# Nanobody variants against a DUF5615 family PIN-like protein

The target is a DUF5615 family PIN-like protein from Gemmatimonadota.

Target sequence: MSPPLLFDVHVHHGACARLREAGIDAVHGGDEGLGGADDLDVLLAAAEEGRVVVTRNYQDFAPLVEELVRRGREFPGVLFLSPAIPPSDLAAHVRALSACSEAAADGNPVRNTYGWVGPA

Starting nanobody, numbered sequentially along the chain: QVQLQESGGGLVQAGGSLRLSCAASGITLSDNLLAWYRQTPGKQRERIAIITSLGTTYYVDSVKGRFTISRDDAKNTMYLQMNSLIPEDTAVYYCNLKDLSDSKDEEFWGRGTQVTVSS

All structures and binding outcomes described here come from computation, and none has been measured.

1. L33D, in CDR1 of the nanobody, gives a large predicted loss against the starting sequence. The leucine lies against target E67, whose side chain offers a short nonpolar stretch as well as a carboxylate. Aspartate probably gives up that packing while bringing one negative charge close to another. The variant cannot be placed reliably on the target, so this reading rests on the old contact.

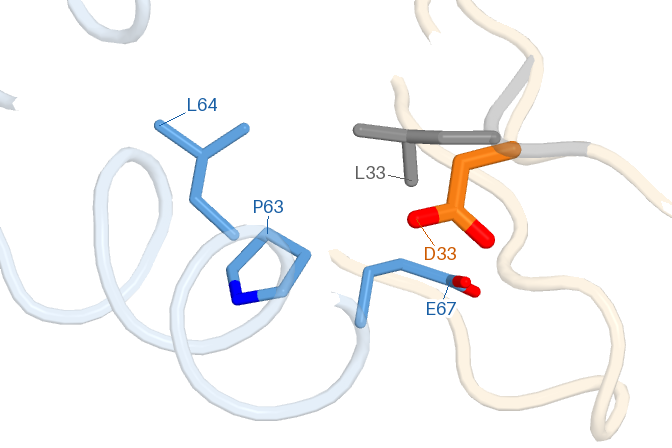
L33D near target P63, L64 and E67, with the variant laid onto the earlier pose, the old side chain in gray, the new one in orange and target residues in blue. Here and below, any dashes link polar atoms that lie close in one sampled model; the text goes by what most predictions agree on, which may be fewer bonds.

2. With S53R, in CDR2, the predicted loss is large and the binding mode is uncertain. The serine hydrogen bonds to target E67 and R70, and its backbone also bonds to E67. A small hydroxyl can serve both an acid and a base at close range. Arginine might seem a good partner for E67, but it is probably too long for this spot and would put its charge beside R70.

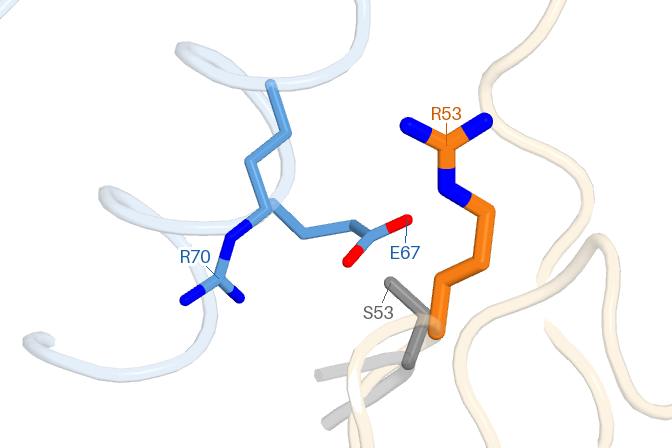
S53R with target E67 and R70.

3. Combining T52S and T56S in CDR2 brings a predicted loss. Both threonines hydrogen bond to target E66, and T52 also packs against P63 and E66 on the same helix. Serine retains the hydroxyl but lacks the methyl group, so it has less to pack with and more freedom to rotate. The variant has no dependable pose, and this pairing alone cannot tell us which substitution matters.

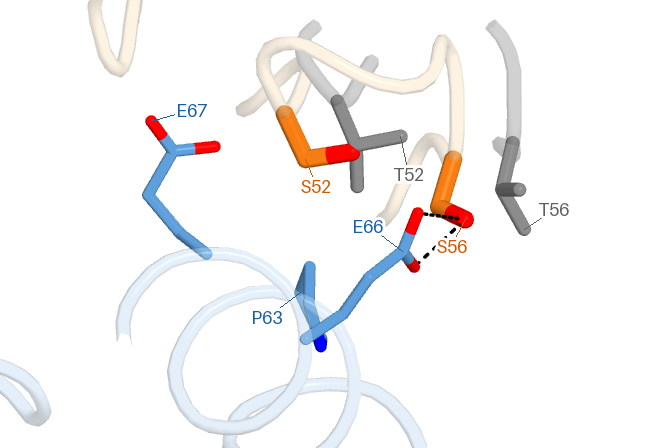
T52S and T56S with target P63, E66 and E67.

4. N32A together with Y58D produces a large predicted loss, with no clear docking arrangement. N32, in CDR1, only grazes target R71, whereas the nanobody's Y58, in CDR2, covers target A62 and P63. Exchanging an aromatic ring for a short acid on that nonpolar patch, close to target D60 and E66, is the more obvious suspect, although neither substitution is tested alone.

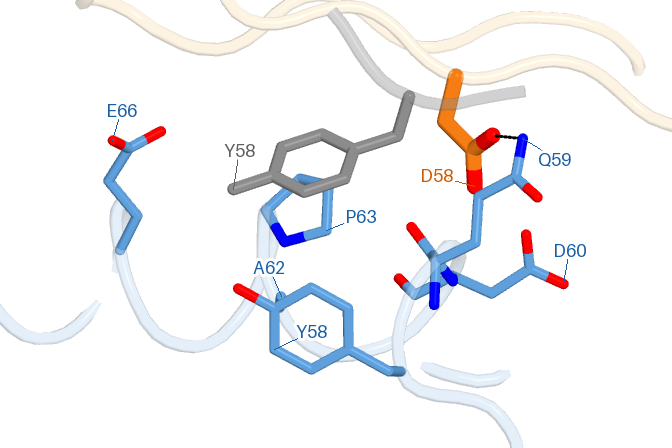
Y58D with target Y58, Q59, D60, A62, P63 and E66.

5. L33Q results in a predicted loss, less severe than that of L33D. Glutamine is uncharged and longer than aspartate, yet the model still cannot settle on a pose. Charge repulsion is therefore unlikely to be the whole story at this position. The branched, nonpolar leucine seems to suit the flank of target E67 better than a polar side chain does.

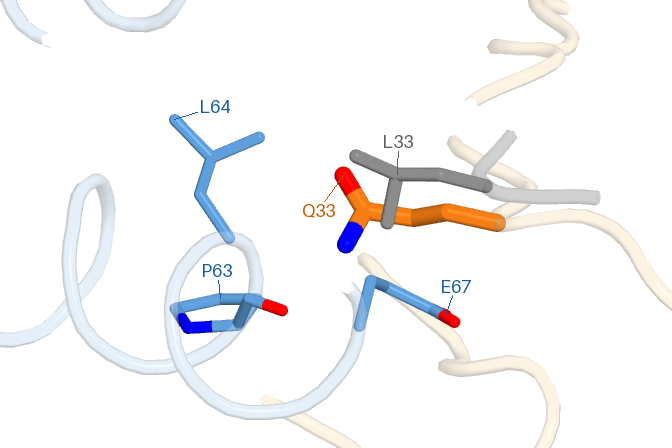
L33Q with target P63, L64 and E67.

6. For T56N with Y58V, the prediction is essentially unchanged, and the starting sequence remains the parent. Asparagine keeps the hydrogen bond to target E66, while valine packs on D60 and P63 instead of A62 and P63. Elsewhere, nanobody R47 gives up its salt bridge and hydrogen bond to target D60 and rests against D38, and I50 leaves P63. In exchange, nanobody D31 forms a salt bridge with target R70 and L33 reaches L40. These changes appear to cancel out.

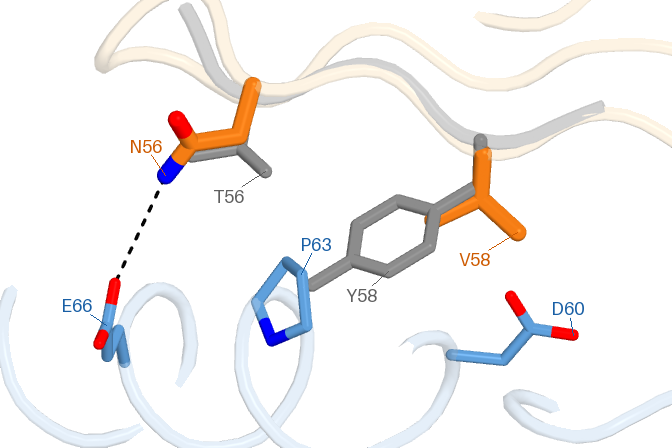
Y58V and T56N with target D60, P63 and E66, the old binder laid onto the new pose.

7. A large predicted loss follows D102K, in CDR3. The aspartate hydrogen bonds to target R73 through its backbone, which lysine could do in principle, so that contact alone does not explain the result. More plausibly, reversing the charge is unfavorable near a stretch of target that carries R70, R71 and R73. No trustworthy pose emerges to check this.

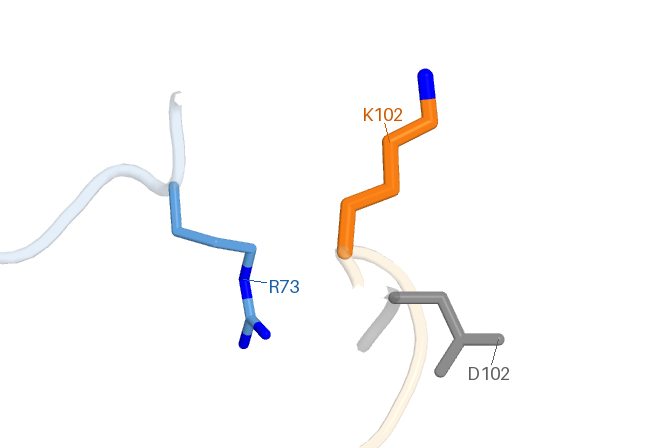
D102K with target R73, the variant laid onto the earlier pose.

8. D99G, also in CDR3, comes out as a predicted loss and leaves the pose unresolved. The aspartate makes only marginal contact with target R71, so there is little direct interaction to lose. Glycine may loosen the loop between nanobody K98, which pairs with target D38, and L100, which packs on L40, E67 and R71. Removing a negative charge near the target's arginines could also contribute.

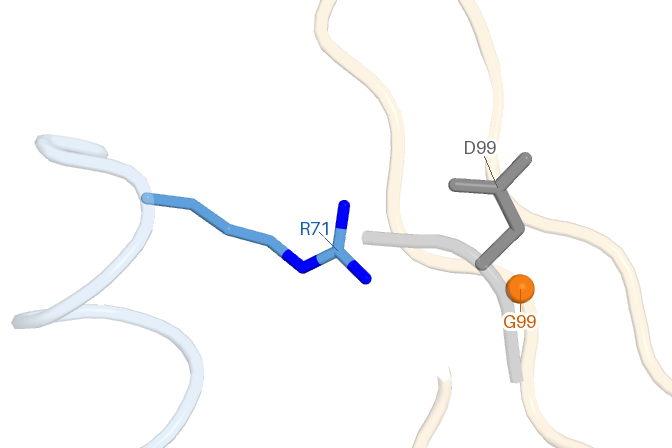
D99G with target R71.

9. N32Q yields a predicted gain and becomes the parent sequence. The asparagine just brushes target R71, and the glutamine has no persistent target contact at all, so the benefit is presumably indirect. Its neighbor D31 gains a salt bridge with target R70, while nanobody L54 loses its packing on E66. A small adjustment of CDR1 may be responsible, but the same salt bridge appears in variant 6 without a net benefit, so it is at best a partial explanation.

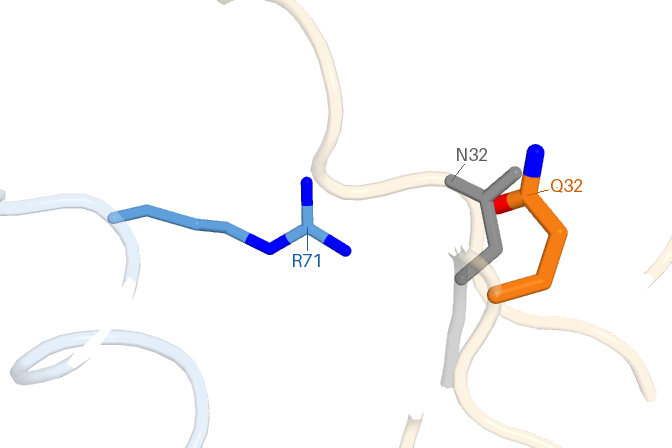
N32Q with target R71.

10. On this new parent, L33S with S101N gives a large predicted loss, and the nanobody has no well-defined position on the target. S101, in CDR3, is only at the fringe of target R71, while L33 packs on E67. The effects cannot be separated, but the result agrees with the earlier losses from polar side chains at position 33.

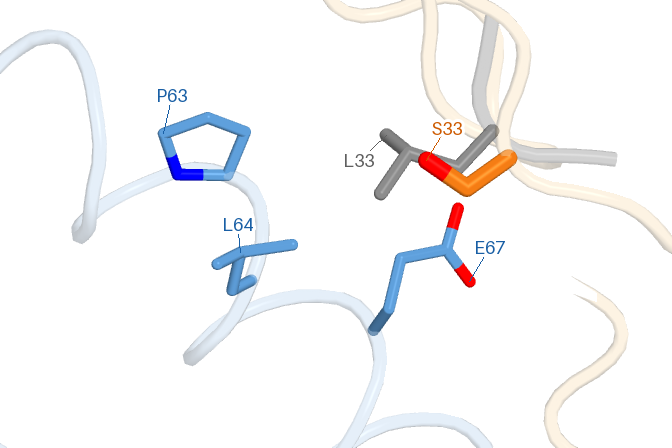
L33S with target P63, L64 and E67.

11. The CDR2 substitution L54Q leads to a predicted loss. Glutamine lies against target R70 just as leucine does, so the local contact is much the same. The visible difference is further along the nanobody, where Y58 loses a hydrogen bond that it makes to target E66 in the parent. That may account for the cost, though the contacts do not show how a change at position 54 would cause it.

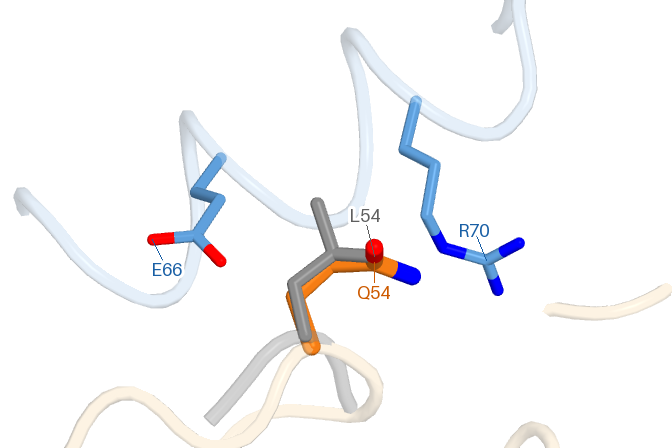
L54Q with target E66 and R70.

12. S101F is a predicted loss as well. The phenyl ring packs against target R71, which the serine hardly reaches, and aromatic rings often pair well with arginine. The contacts therefore do not explain the outcome. The ring may be too exposed or awkward for the CDR3 loop; in any case, adding a contact is not enough to improve the prediction.

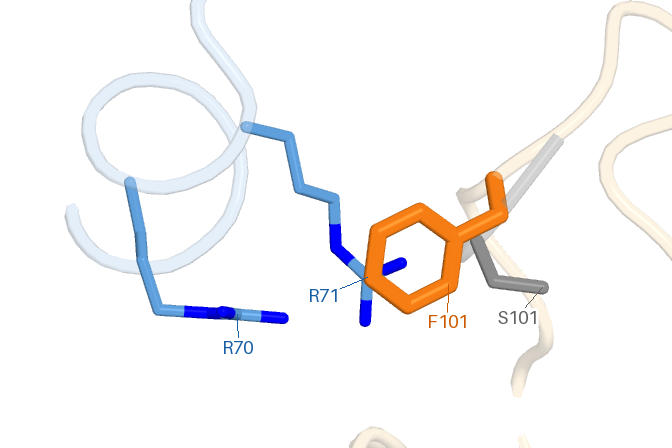
S101F with target R70 and R71.

13. Pairing T52S with D105T causes a large predicted loss, without a credible pose. D105, in CDR3, packs on target L44 and forms a salt bridge with R73, which a neutral threonine cannot maintain. T52S again removes a methyl group from the residue that packs on target P63 and E66. Either could be costly, and their shares are unknown.

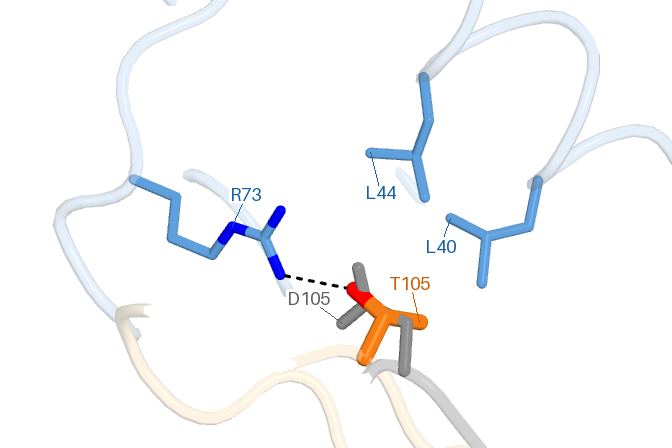
D105T with target L40, L44 and R73.

14. T56S on its own delivers a predicted gain and joins N32Q in the parent sequence. Serine preserves the hydrogen bond to target E66, so the threonine methyl seems dispensable here. Nanobody L54 regains its packing on E66 and R47 adds a salt bridge with target D38, perhaps because the smaller residue lets the interface settle. This also points to T52S as the likely source of the loss in variant 3, although that variant lacks N32Q.

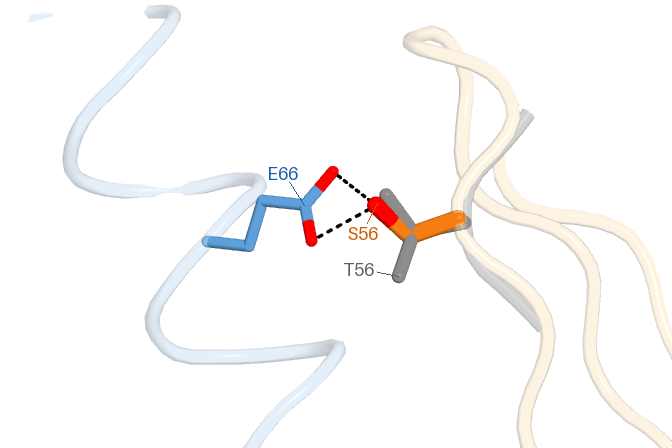
T56S with target E66.

15. L54Q combined with E107T gives a predicted gain, and both substitutions are carried forward. E107, in CDR3, holds a negative charge close to target D38; threonine removes that charge and only lightly touches L40. Q54 keeps the packing on target R70 but loses that on E66, and the backbone of nanobody L100 no longer bonds to R73. Since L54Q alone is a predicted loss on an earlier parent, relief of the repulsion at position 107 is the likelier source of the gain. E107T is never tested alone, however, so this remains an inference.

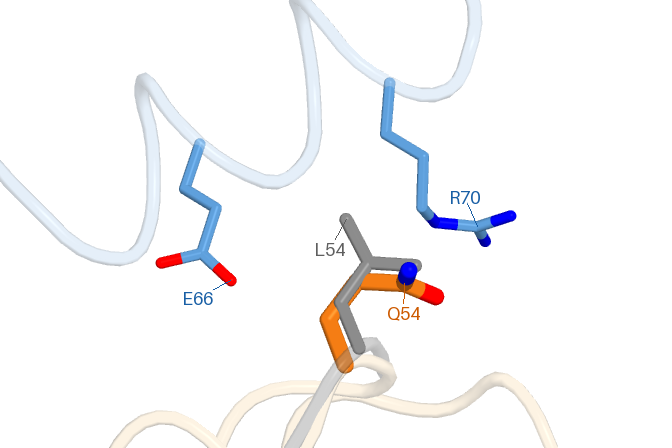
L54Q with target E66 and R70.

16. Y58V, this time alone, incurs a large predicted loss. In this parent the nanobody's tyrosine spans target Y58, Q59, A62 and P63 and hydrogen bonds to E66. Valine has neither the reach nor the hydroxyl, and the pose shifts so that it meets D60, P63 and L64. Some new packing appears, including nanobody I50 on target L64, but D31 loses its salt bridge with R71, Y37 its hydrogen bond to D38, and R47 its packing on D60. Valine is tolerated alongside T56N in variant 6, so its cost seems to depend on the surrounding sequence, perhaps because the tyrosine does more in this parent.

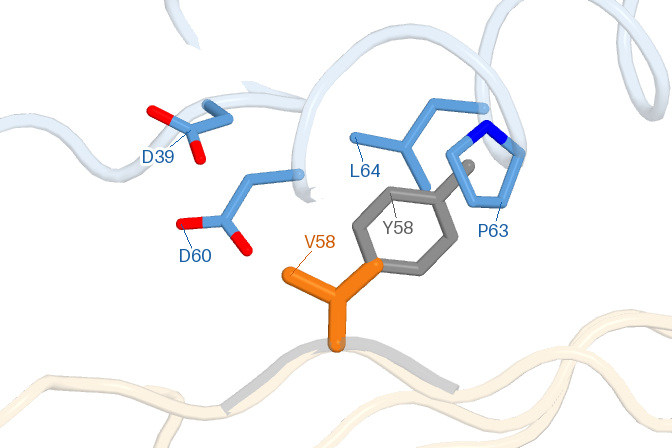
Y58V with target D39, D60, P63 and L64, the old binder laid onto the new pose.

17. S56R registers as a predicted loss. An arginine beside target E66 might be expected to form a salt bridge, but in the model it only lies against the glutamate, and the serine's hydrogen bond is gone. Threonine, asparagine and serine all make that bond, which suggests that the site needs a short polar group at the proper distance more than an opposite charge.

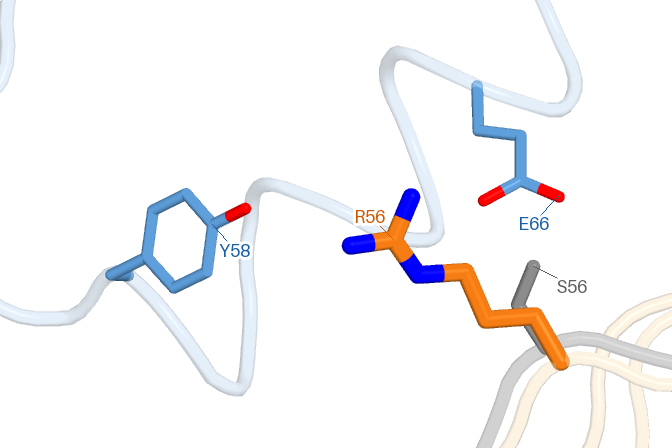
S56R with target Y58 and E66.

18. With Q54W there is a predicted loss. Tryptophan packs on target R70 as glutamine does, and its larger ring finds no additional partner. Nanobody R47 gains a hydrogen bond to the backbone of target D60, but D31 loses its salt bridge with R71. The extra bulk beside R70 may disturb the way CDR1 meets this pair of arginines.

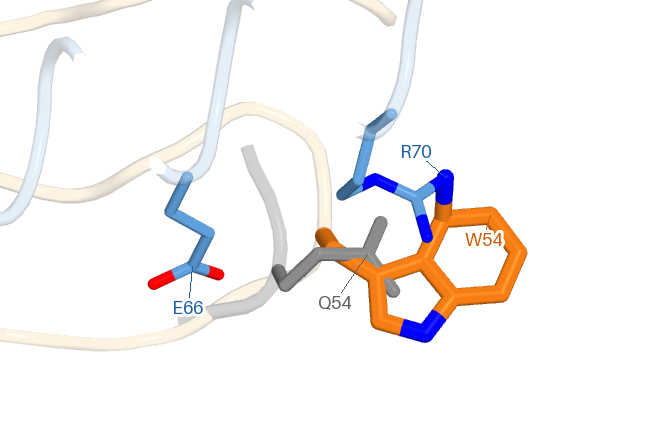
Q54W with target E66 and R70.

19. T52H produces a large predicted loss. Histidine still packs on target P63 and makes new hydrogen bonds to the P63 backbone and to E67, but it abandons the threonine's contacts with E66. Its neighbors suffer too: nanobody S53 loses its backbone bond to E67, S56 its bond to E66, and Y58 its packing on A62. The ring probably takes too much room for the rest of CDR2 to sit properly against the helix.

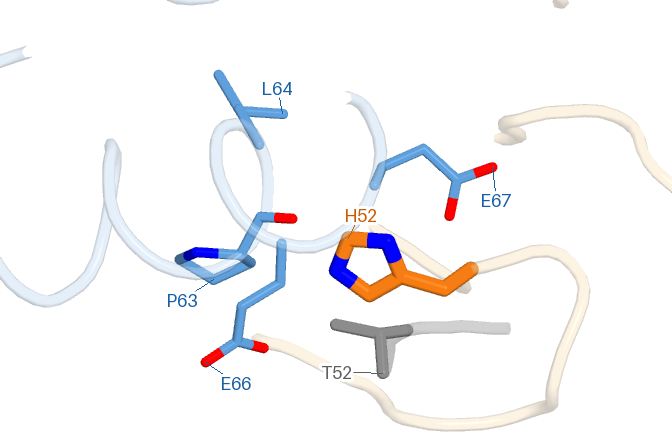
T52H with target P63, L64, E66 and E67.

The best design is variant 15, which carries N32Q, L54Q, T56S and E107T. It represents a large predicted gain over the starting sequence, although the modelled interface is only moderately certain.

Final sequence: QVQLQESGGGLVQAGGSLRLSCAASGITLSDQLLAWYRQTPGKQRERIAIITSQGSTYYVDSVKGRFTISRDDAKNTMYLQMNSLIPEDTAVYYCNLKDLSDSKDETFWGRGTQVTVSS

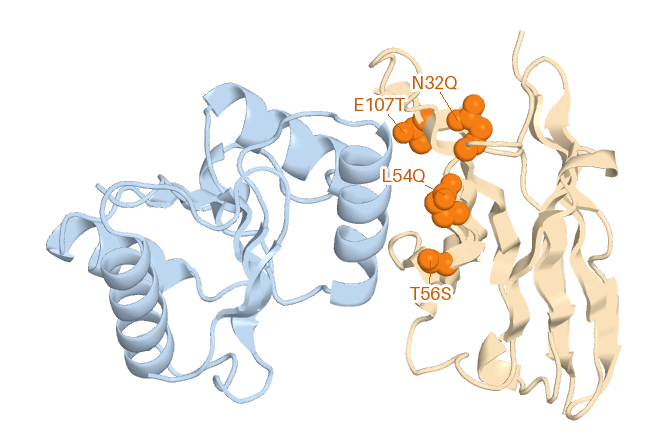
The whole final complex, with the target in pale blue, the nanobody in pale orange and the side chains that differ from the start as orange spheres.

The predictions favor a binder that fits closely along the target's helical surface from Y58 to R71. In CDR2, that means threonine at 52 against target P63 and E66, serine at 53 bonding to E67 and R70, and a short hydrogen-bonding residue at 56, preferably serine, for E66. Tyrosine at 58 covers target A62 and P63, and leucine at 33 in CDR1 packs beside E67. Position 54 rests on R70, but its glutamine has no demonstrated advantage over leucine, and glutamine at 32 appears to help indirectly.

Around this core, the models favor matching charges. Nanobody D31 faces target R70 and R71, D105 faces R73, R47 pairs with D60, and K98 pairs with D38, which also hydrogen bonds to Y37. Nanobody I50 and L100 supply nonpolar packing on target P63 and L40, respectively. Of these positions only 105 is varied, and never alone, so their roles rest mainly on the modelled structure. A neutral residue at 107 seems preferable to an acid beside target D38.

The predictions disfavor polar replacements at 33, bulky residues at 52, 53 and 56, and the large aromatics tried at 54 and 101. They also argue against glycine at 99, lysine at 102 near the target's arginines, and shrinking the tyrosine at 58 in the final design.